Target sequence, a DUF473 domain-containing protein from Methanotorris: MRIIALAGISPHALSELIKNHIKTLNLKSADNLLALKSVDVGDFVFITSVVKDDIIPGTEGIIGRIRKISIIHQKTPPEVSEERECVVGKVQIEMIGFGTCVDIAEMEVLSPLILDVVMKSIY

Starting sequence, a 68-residue minibinder with three helices: SAEEFEELYDIIQRYKNGELSKREFKEKLRELRERLERILAELSPGYPEEREFISSMISLINSILKNV

Predicted starting complex, target first:
Amino acid sequence: MRIIALAGISPHALSELIKNHIKTLNLKSADNLLALKSVDVGDFVFITSVVKDDIIPGTEGIIGRIRKISIIHQKTPPEVSEERECVVGKVQIEMIGFGTCVDIAEMEVLSPLILDVVMKSIY
Amino acid sequence: SAEEFEELYDIIQRYKNGELSKREFKEKLRELRERLERILAELSPGYPEEREFISSMISLINSILKNV
């Protein structure tokens, strides 16, 4: 199946997702935020602690389904500079199972990383 | 830095939609990167999450400029 990757997710967040079968991830990297702009509620994603550039065939990960998405603007304290806003993507993921990357389906730098994955197990 | 992220997204979408030439696209990315580098240089050490976010945008721009 061809699905978008969320890469570089902390091992702790992955452990929580495996344990609880549902978790809200806080995504702060530009790469993952761009990926969030390309998905909708109900879509499947491949979630891994492996960073984007290191994903190769054989990479293991979690196959999840998106339950909720929000993009939140967080303000930085204004005490020394102009008030600034950061972007945080909050995505609630339901664990479907484990999967393995079998190919890199799309590697264009302007697109989300899209993988061909096979499901190993369903939960 | 939310403004810079939305600008980065907009620049990418305009290029994908054919609204920008390759040259215009790269020029806009270089200008945005320069602005991000100035923001990062001025940011105090007490803002590690903002530094990380800005750094991730710079890294993404660098990757795009290398491969486009």

The target site centres on a nonpolar patch formed by A30, L33 and L34, beside a strand carrying E85, C86 and V87. Loops contribute T76, P77 and V80 in one region and V109 and L110 in another, and the charged residues include K28, D31, K37, D53 and R84. All structures and binding outcomes described here are computed, not measured.

## Variant 1: positions 6 and 16

The binder's first helix receives two mutations, E to L at position 6 and K to G at position 16. E6 forms a salt bridge with target K37, and K16 rests against target L110. In this variant, the predicted bond with the target is far weaker than in the starting design, which remains the current lead.

The variant cannot be placed reliably on the target. Losing a charge pair and introducing helix-weakening glycine are both plausible causes.

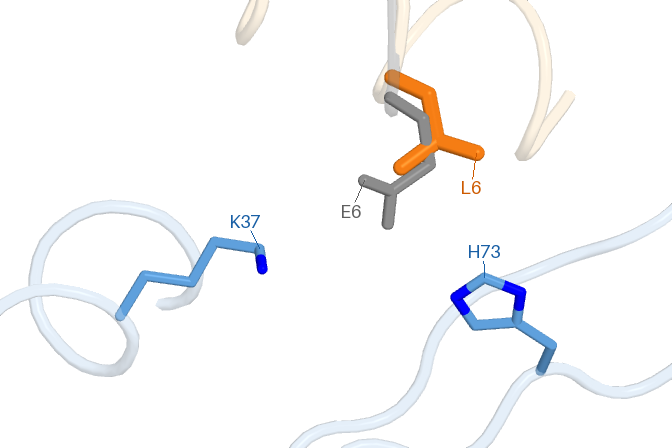
E to L at position 6 near target K37 and H73, with the old side chain gray, the new one orange and target residues blue. Only one of the repeated predictions is pictured each time, with dashes for its possible hydrogen bonds; a bond that most other predictions lack is treated as absent in the text.

## Variant 2: position 60

The mutation is L to V at position 60, in the third helix, where leucine touches target A30 and L34. The predicted result is a gain in binding over the current lead, and V60 is carried forward.

Valine keeps the contact with target A30 and meets D31 in place of L34, while binder S56 also settles against A30. The shorter side chain probably lets this helix sit more snugly.

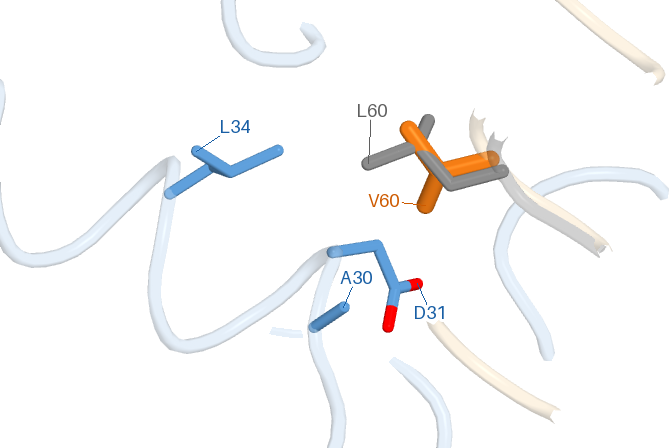
L to V at position 60, with target A30, D31 and L34.

## Variant 3: positions 50 and 63

The third helix takes E to L at position 50 and S to R at position 63. E50 only grazes target R84, E85 and C86, and S63 has no consistent partner. Versus the current lead, this variant is predicted to be the stronger binder, and both mutations are kept.

L50 lies against target R84 and C86. R63 pairs with target D31 and touches V109, though it also approaches the like charge of K52. Better nonpolar contact, the new salt bridge or both could account for the gain.

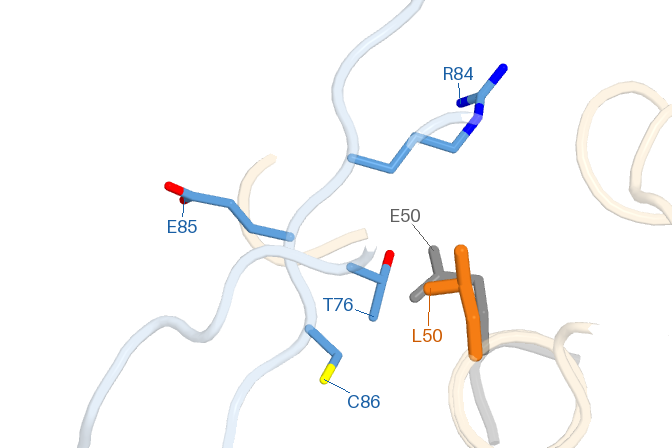
E to L at position 50, with target T76, R84, E85 and C86.

## Variant 4: positions 2 and 39

This variant combines A to Y at position 2 with I to Y at position 39. A2 touches target H73 and E85, its backbone hydrogen-bonded to that of E85, while I39 in the second helix meets target R84. The predicted affinity trails that of the current lead.

Y2 keeps the backbone bond but leans on target H73 and V87, and Y39 adds a hydrogen bond to R84. Binder F5 loses target V87, and binder Y47 loses target E79. The ring at position 2 may displace F5, although neither mutation is tested alone.

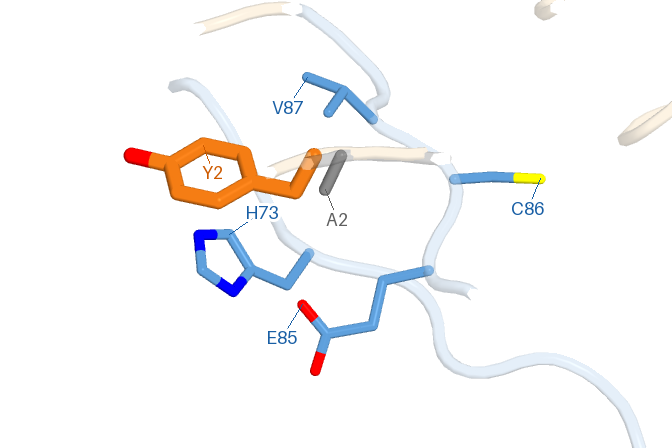
A to Y at position 2, with target H73, E85, C86 and V87.

## Variant 5: positions 25 and 63

The mutations are F to I at position 25 and R to K at position 63. F25, in the second helix, contacts target L110, and R63 pairs with target D31. The modelled bond with the target is about as strong as in the current lead, which is retained.

I25 hardly reaches L110, but binder I12 now touches it. K63 bridges target D31 and D53. These contacts may make up for those given away.

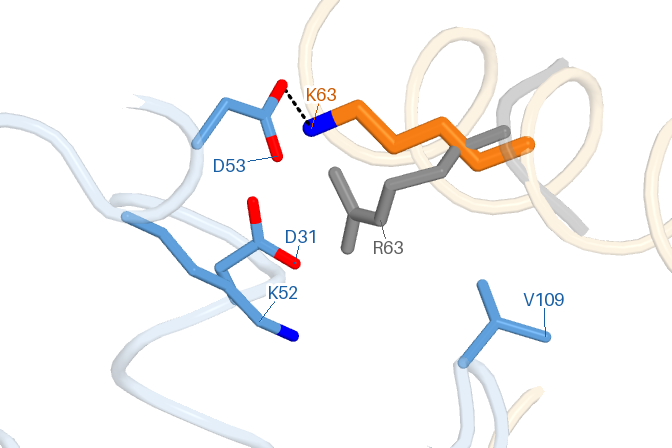
R to K at position 63, with target D31, K52, D53 and V109.

## Variant 6: positions 60 and 63

Here V to L at position 60 accompanies R to T at position 63. V60 sits against target A30 and D31, while R63 engages D31 and V109. The computed result is a loss of binding relative to the current lead.

L60 returns to target A30 and L34, and T63 merely brushes V109, with no salt bridge. Variant 2 suggests that leucine explains at least part of the loss, so the cost of threonine is uncertain.

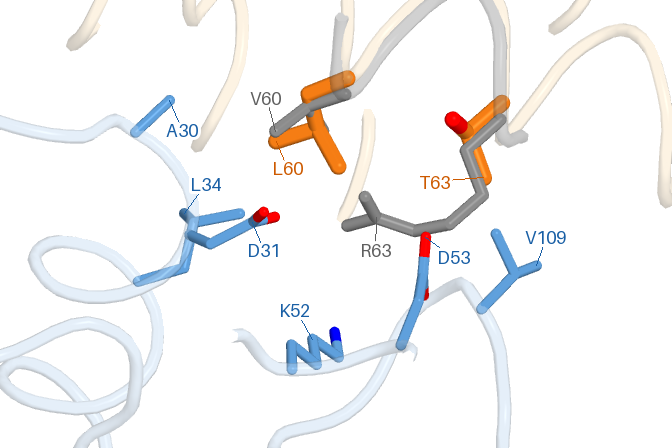
V to L at position 60 and R to T at position 63, with target A30, D31, L34, K52, D53 and V109.

## Variant 7: positions 9 and 47

This variant carries Y to M at position 9 and Y to W at position 47. Y9, in the first helix, covers target L34 and K37. Y47, in a loop, touches target P77 and E79 and hydrogen-bonds to the E79 backbone. Versus the current lead, the variant is expected to be the weaker binder.

M9 keeps the same partners, and W47 shifts to target K75, T76 and P77. Binder F5 gains target A30 but loses K37 and V87, and the salt bridge from binder E6 disappears. A disturbed first helix is a likely cause, though either mutation could be responsible.

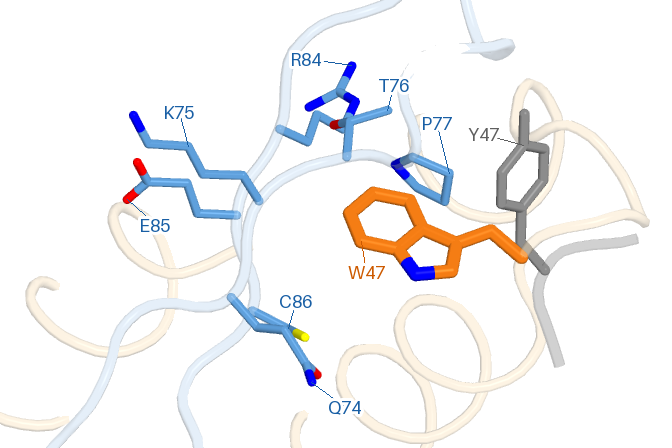
Y to W at position 47, with target residues including K75, T76 and P77.

## Variant 8: positions 53 and 63

The third helix receives F to Q at position 53 and R to K at position 63. F53 lies against target L33, C86 and V87, and R63 pairs with target D31 near K52. The predicted affinity exceeds that of the current lead, and both mutations are carried forward.

Q53 still touches C86 and V87 and now hydrogen-bonds to the target backbone at K28 and V87. K63 pairs with target D53. Binder I12 gains target L34, and binder Y47 trades target E79 for T76. Since K63 brings no evident gain in variant 5, glutamine is the likelier source: its amide satisfies backbone groups that a phenyl ring cannot.

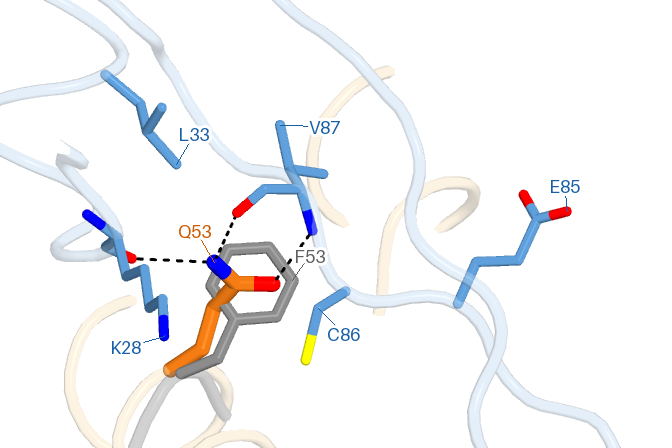
F to Q at position 53, with target K28, L33, E85, C86 and V87.

## Variant 9: position 50

The mutation is L to Q at position 50, where leucine contacts target R84 and C86. The predicted bond with the target is about as strong as in the current lead, and L50 stays.

Q50 keeps C86 and hydrogen-bonds to the backbone of target T76, while binder I39 and Y47 lose target R84 and T76, respectively. The polar gain appears to balance the lost packing.

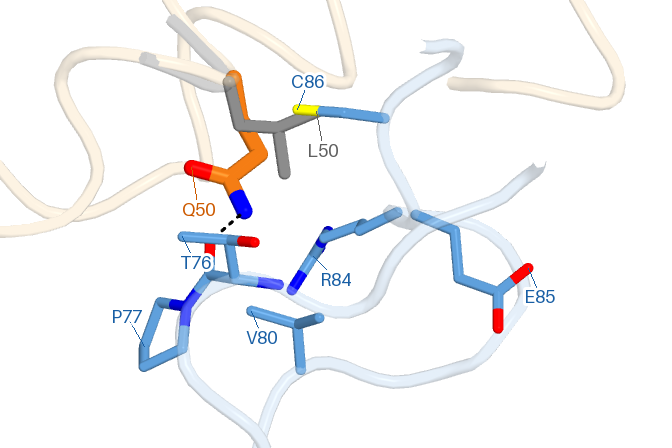
L to Q at position 50, with target residues including T76, R84 and C86.

## Variant 10: positions 5 and 47

F to W at position 5 is paired with Y to H at position 47. F5, in the first helix, nestles among target L33, L34, K37 and V87, and Y47 lies along target T76, P77, V80 and S81. The computed result for binding is approximate parity with the current lead, and neither mutation is kept.

W5 retains all those partners except L34, while H47 only skims target T76 and E82. Binder E6 exchanges its K37 salt bridge for a hydrogen bond to target H73. That salt bridge therefore seems replaceable.

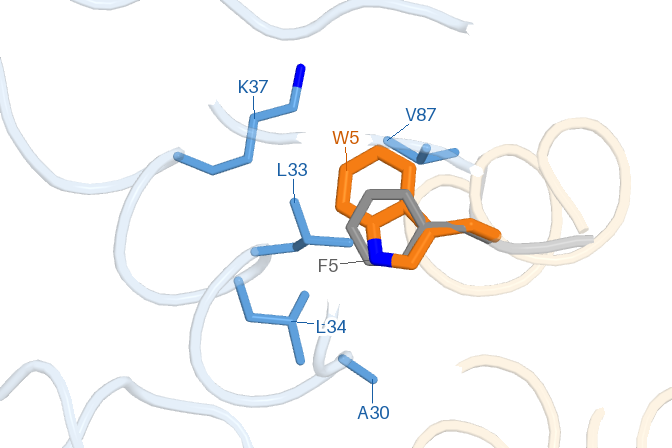
F to W at position 5, with target A30, L33, L34, K37 and V87.

## Variant 11: position 49

The mutation is E to Q at position 49, in the third helix, where glutamate forms a salt bridge with target K28. Versus the current lead, the variant is predicted to be about an equally good binder, and E49 stays.

Q49 hydrogen-bonds to K28, which suggests that a neutral polar partner is enough for this lysine.

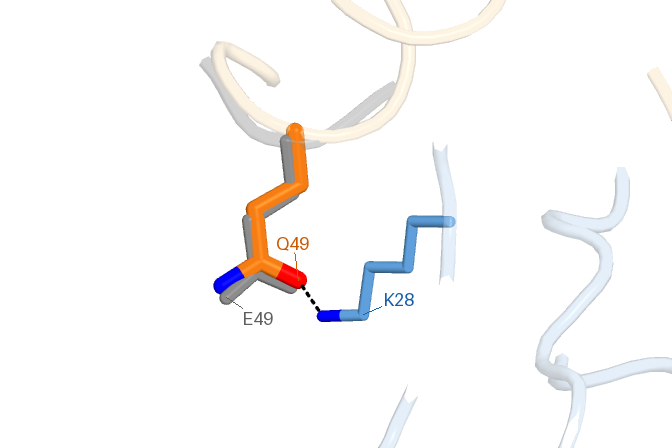
E to Q at position 49, with target K28.

## Variant 12: positions 2 and 16

The first helix takes A to H at position 2 and K to M at position 16. A2 touches target H73 and E85 and bonds to the E85 backbone, while K16 meets target L110. The modelled affinity trails that of the current lead.

M16 keeps its contact. H2 hydrogen-bonds to target H73 and reaches V87, but the backbone bond to E85 is gone. Together with variant 4, this hints that position 2 has little room for a ring.

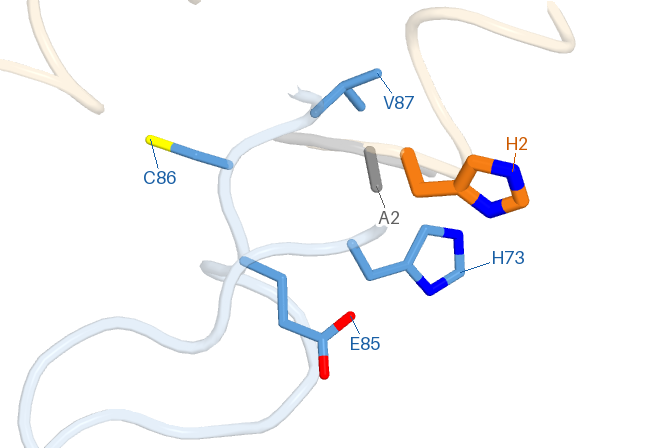
A to H at position 2, with target H73, E85, C86 and V87.

## Variant 13: positions 49 and 63

The mutations are E to D at position 49 and K to R at position 63. The old residues pair with target K28 and D53, respectively. The predicted bond with the target is about as strong as in the current lead, which is unchanged.

D49 keeps the K28 salt bridge, R63 turns to target D31 near K52, and binder E42 pairs with target R84. Both mutated positions seem tolerant of a change in side-chain shape.

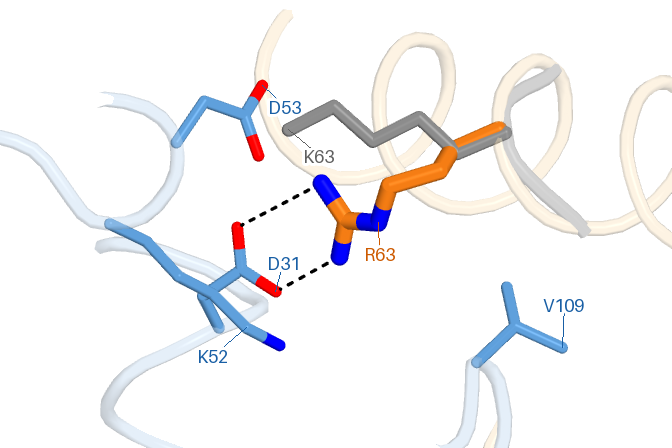
K to R at position 63, with target D31, K52, D53 and V109.

## Variant 14: positions 47 and 63

Y to F at position 47 comes with K to Y at position 63. Y47 contacts the target loop around T76 and V80, and K63 pairs with target D53. The predicted result for binding is near parity with the current lead, so neither is adopted.

F47 keeps target T76, V80 and S81. Y63 gives up the salt bridge and rests on target V109, as does binder V68. Nonpolar contact may substitute for charge pairing here.

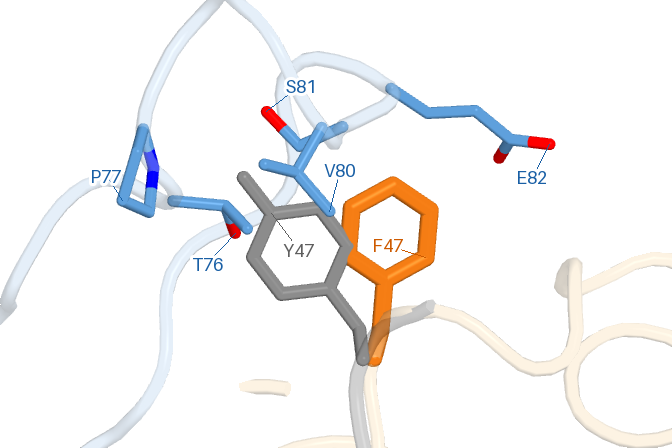
Y to F at position 47, with target T76, P77, V80, S81 and E82.

## Variant 15: positions 50 and 57

The third helix receives L to R at position 50 and M to L at position 57. L50 touches target R84 and C86, and M57 touches target A30. Versus the current lead, this variant is predicted to be the weaker binder.

L57 keeps A30, while R50 contacts target T76 and C86 and leaves R84. Binder I12 and Y47 lose target L34 and T76, respectively. A positive charge near R84 may be unfavorable, but the branched side chain at position 57 could also contribute.

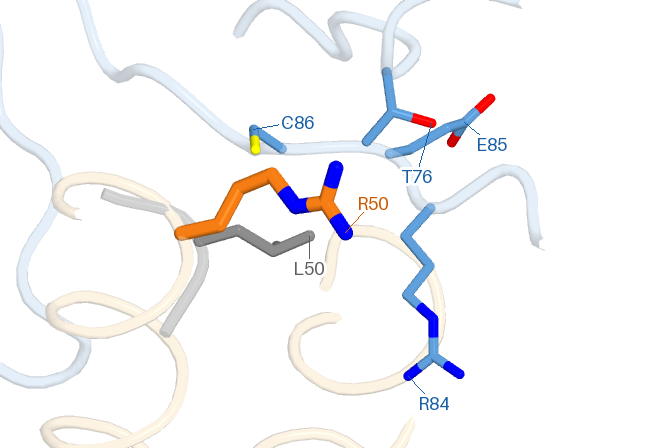
L to R at position 50, with target T76, R84, E85 and C86.

## Variant 16: positions 6 and 63

This variant combines E to P at position 6 with K to H at position 63. The old residues form salt bridges with target K37 and D53, respectively. The computed affinity falls far below that of the current lead.

No dependable bound arrangement emerges. Proline lacks the backbone NH used in helical hydrogen bonding and may distort the first helix, while both mutations remove a full charge.

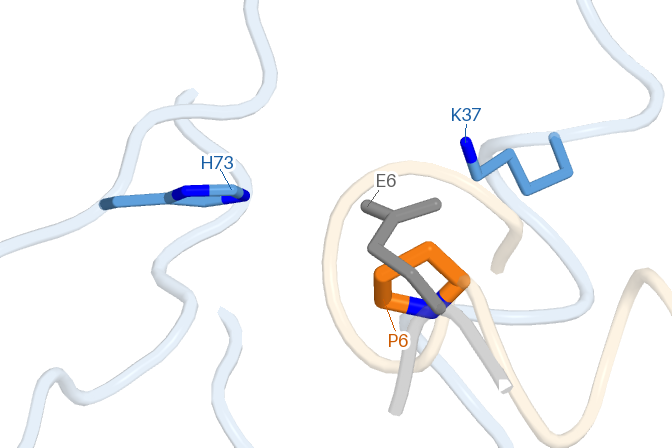
E to P at position 6, with the variant laid onto the earlier design's pose beside target K37 and H73.

## Variant 17: position 53

The mutation is Q to M at position 53. Glutamine touches target C86 and V87 and hydrogen-bonds to the backbone of K28 and V87. The predicted result is a loss of binding relative to the current lead.

M53 preserves the packing but lacks the hydrogen bonds. Because the side chains are similar in size, this single mutation points to the amide as the useful feature.

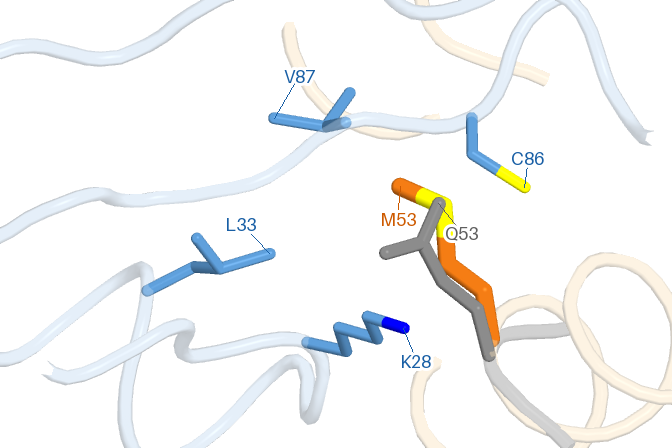
Q to M at position 53, with target K28, L33, C86 and V87.

## Variant 18: position 47

The mutation is Y to N at position 47, whose ring lies along target T76, P77, V80 and S81. Versus the current lead, the variant is expected to bind about equally well, and Y47 stays.

N47 makes only glancing contact with target T76 and E82, while binder L43 gains contact with E82. Despite its broad footprint, the ring appears dispensable.

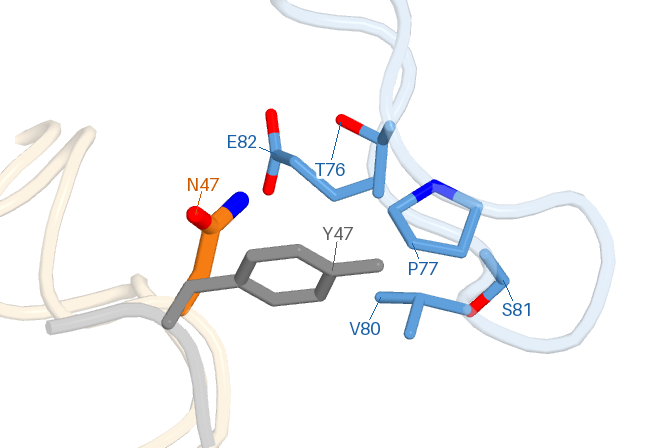
Y to N at position 47, with target T76, P77, V80, S81 and E82.

## The resulting design

The best design overall is variant 8: SAEEFEELYDIIQRYKNGELSKREFKEKLRELRERLERILAELSPGYPELREQISSMISVINKILKNV

It carries L50, Q53, V60 and K63, and is predicted to bind far better than the starting design, with a confidently modelled interface.

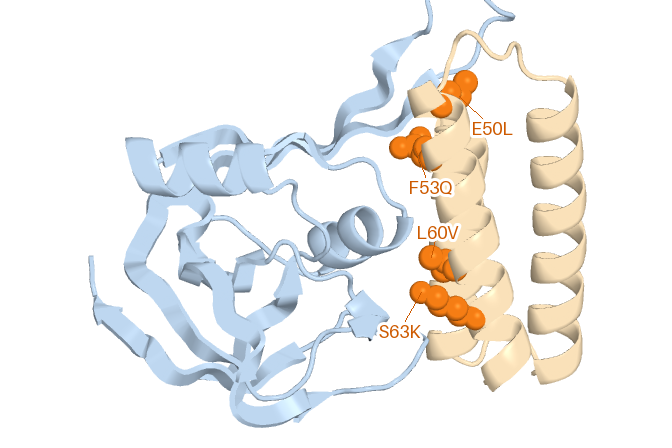
The whole final complex, with the target pale blue, the binder pale orange and side chains that differ from the start as orange spheres.

The predictions most clearly favor two features of the binder's third helix: glutamine at position 53, bonding to the target backbone at K28 and V87, and compact valine at position 60 against target A30. Position 50 does well with uncharged leucine or glutamine beside target C86. Position 49 accepts an acid or an amide facing target K28, and position 63 accepts a base near target D31 and D53, or apparently tyrosine against V109. Position 47 tolerates several side chains.

Along the first helix, the favored designs keep alanine at position 2 beside target E85, aromatic residues at positions 5 and 9 over the target's nonpolar patch, and glutamate at position 6. The predictions argue against a purely nonpolar residue at position 53 and leucine at position 60. On the weaker evidence of paired mutations, they also discourage rings at position 2, charge at position 50, leucine or proline at position 6, and glycine at position 16.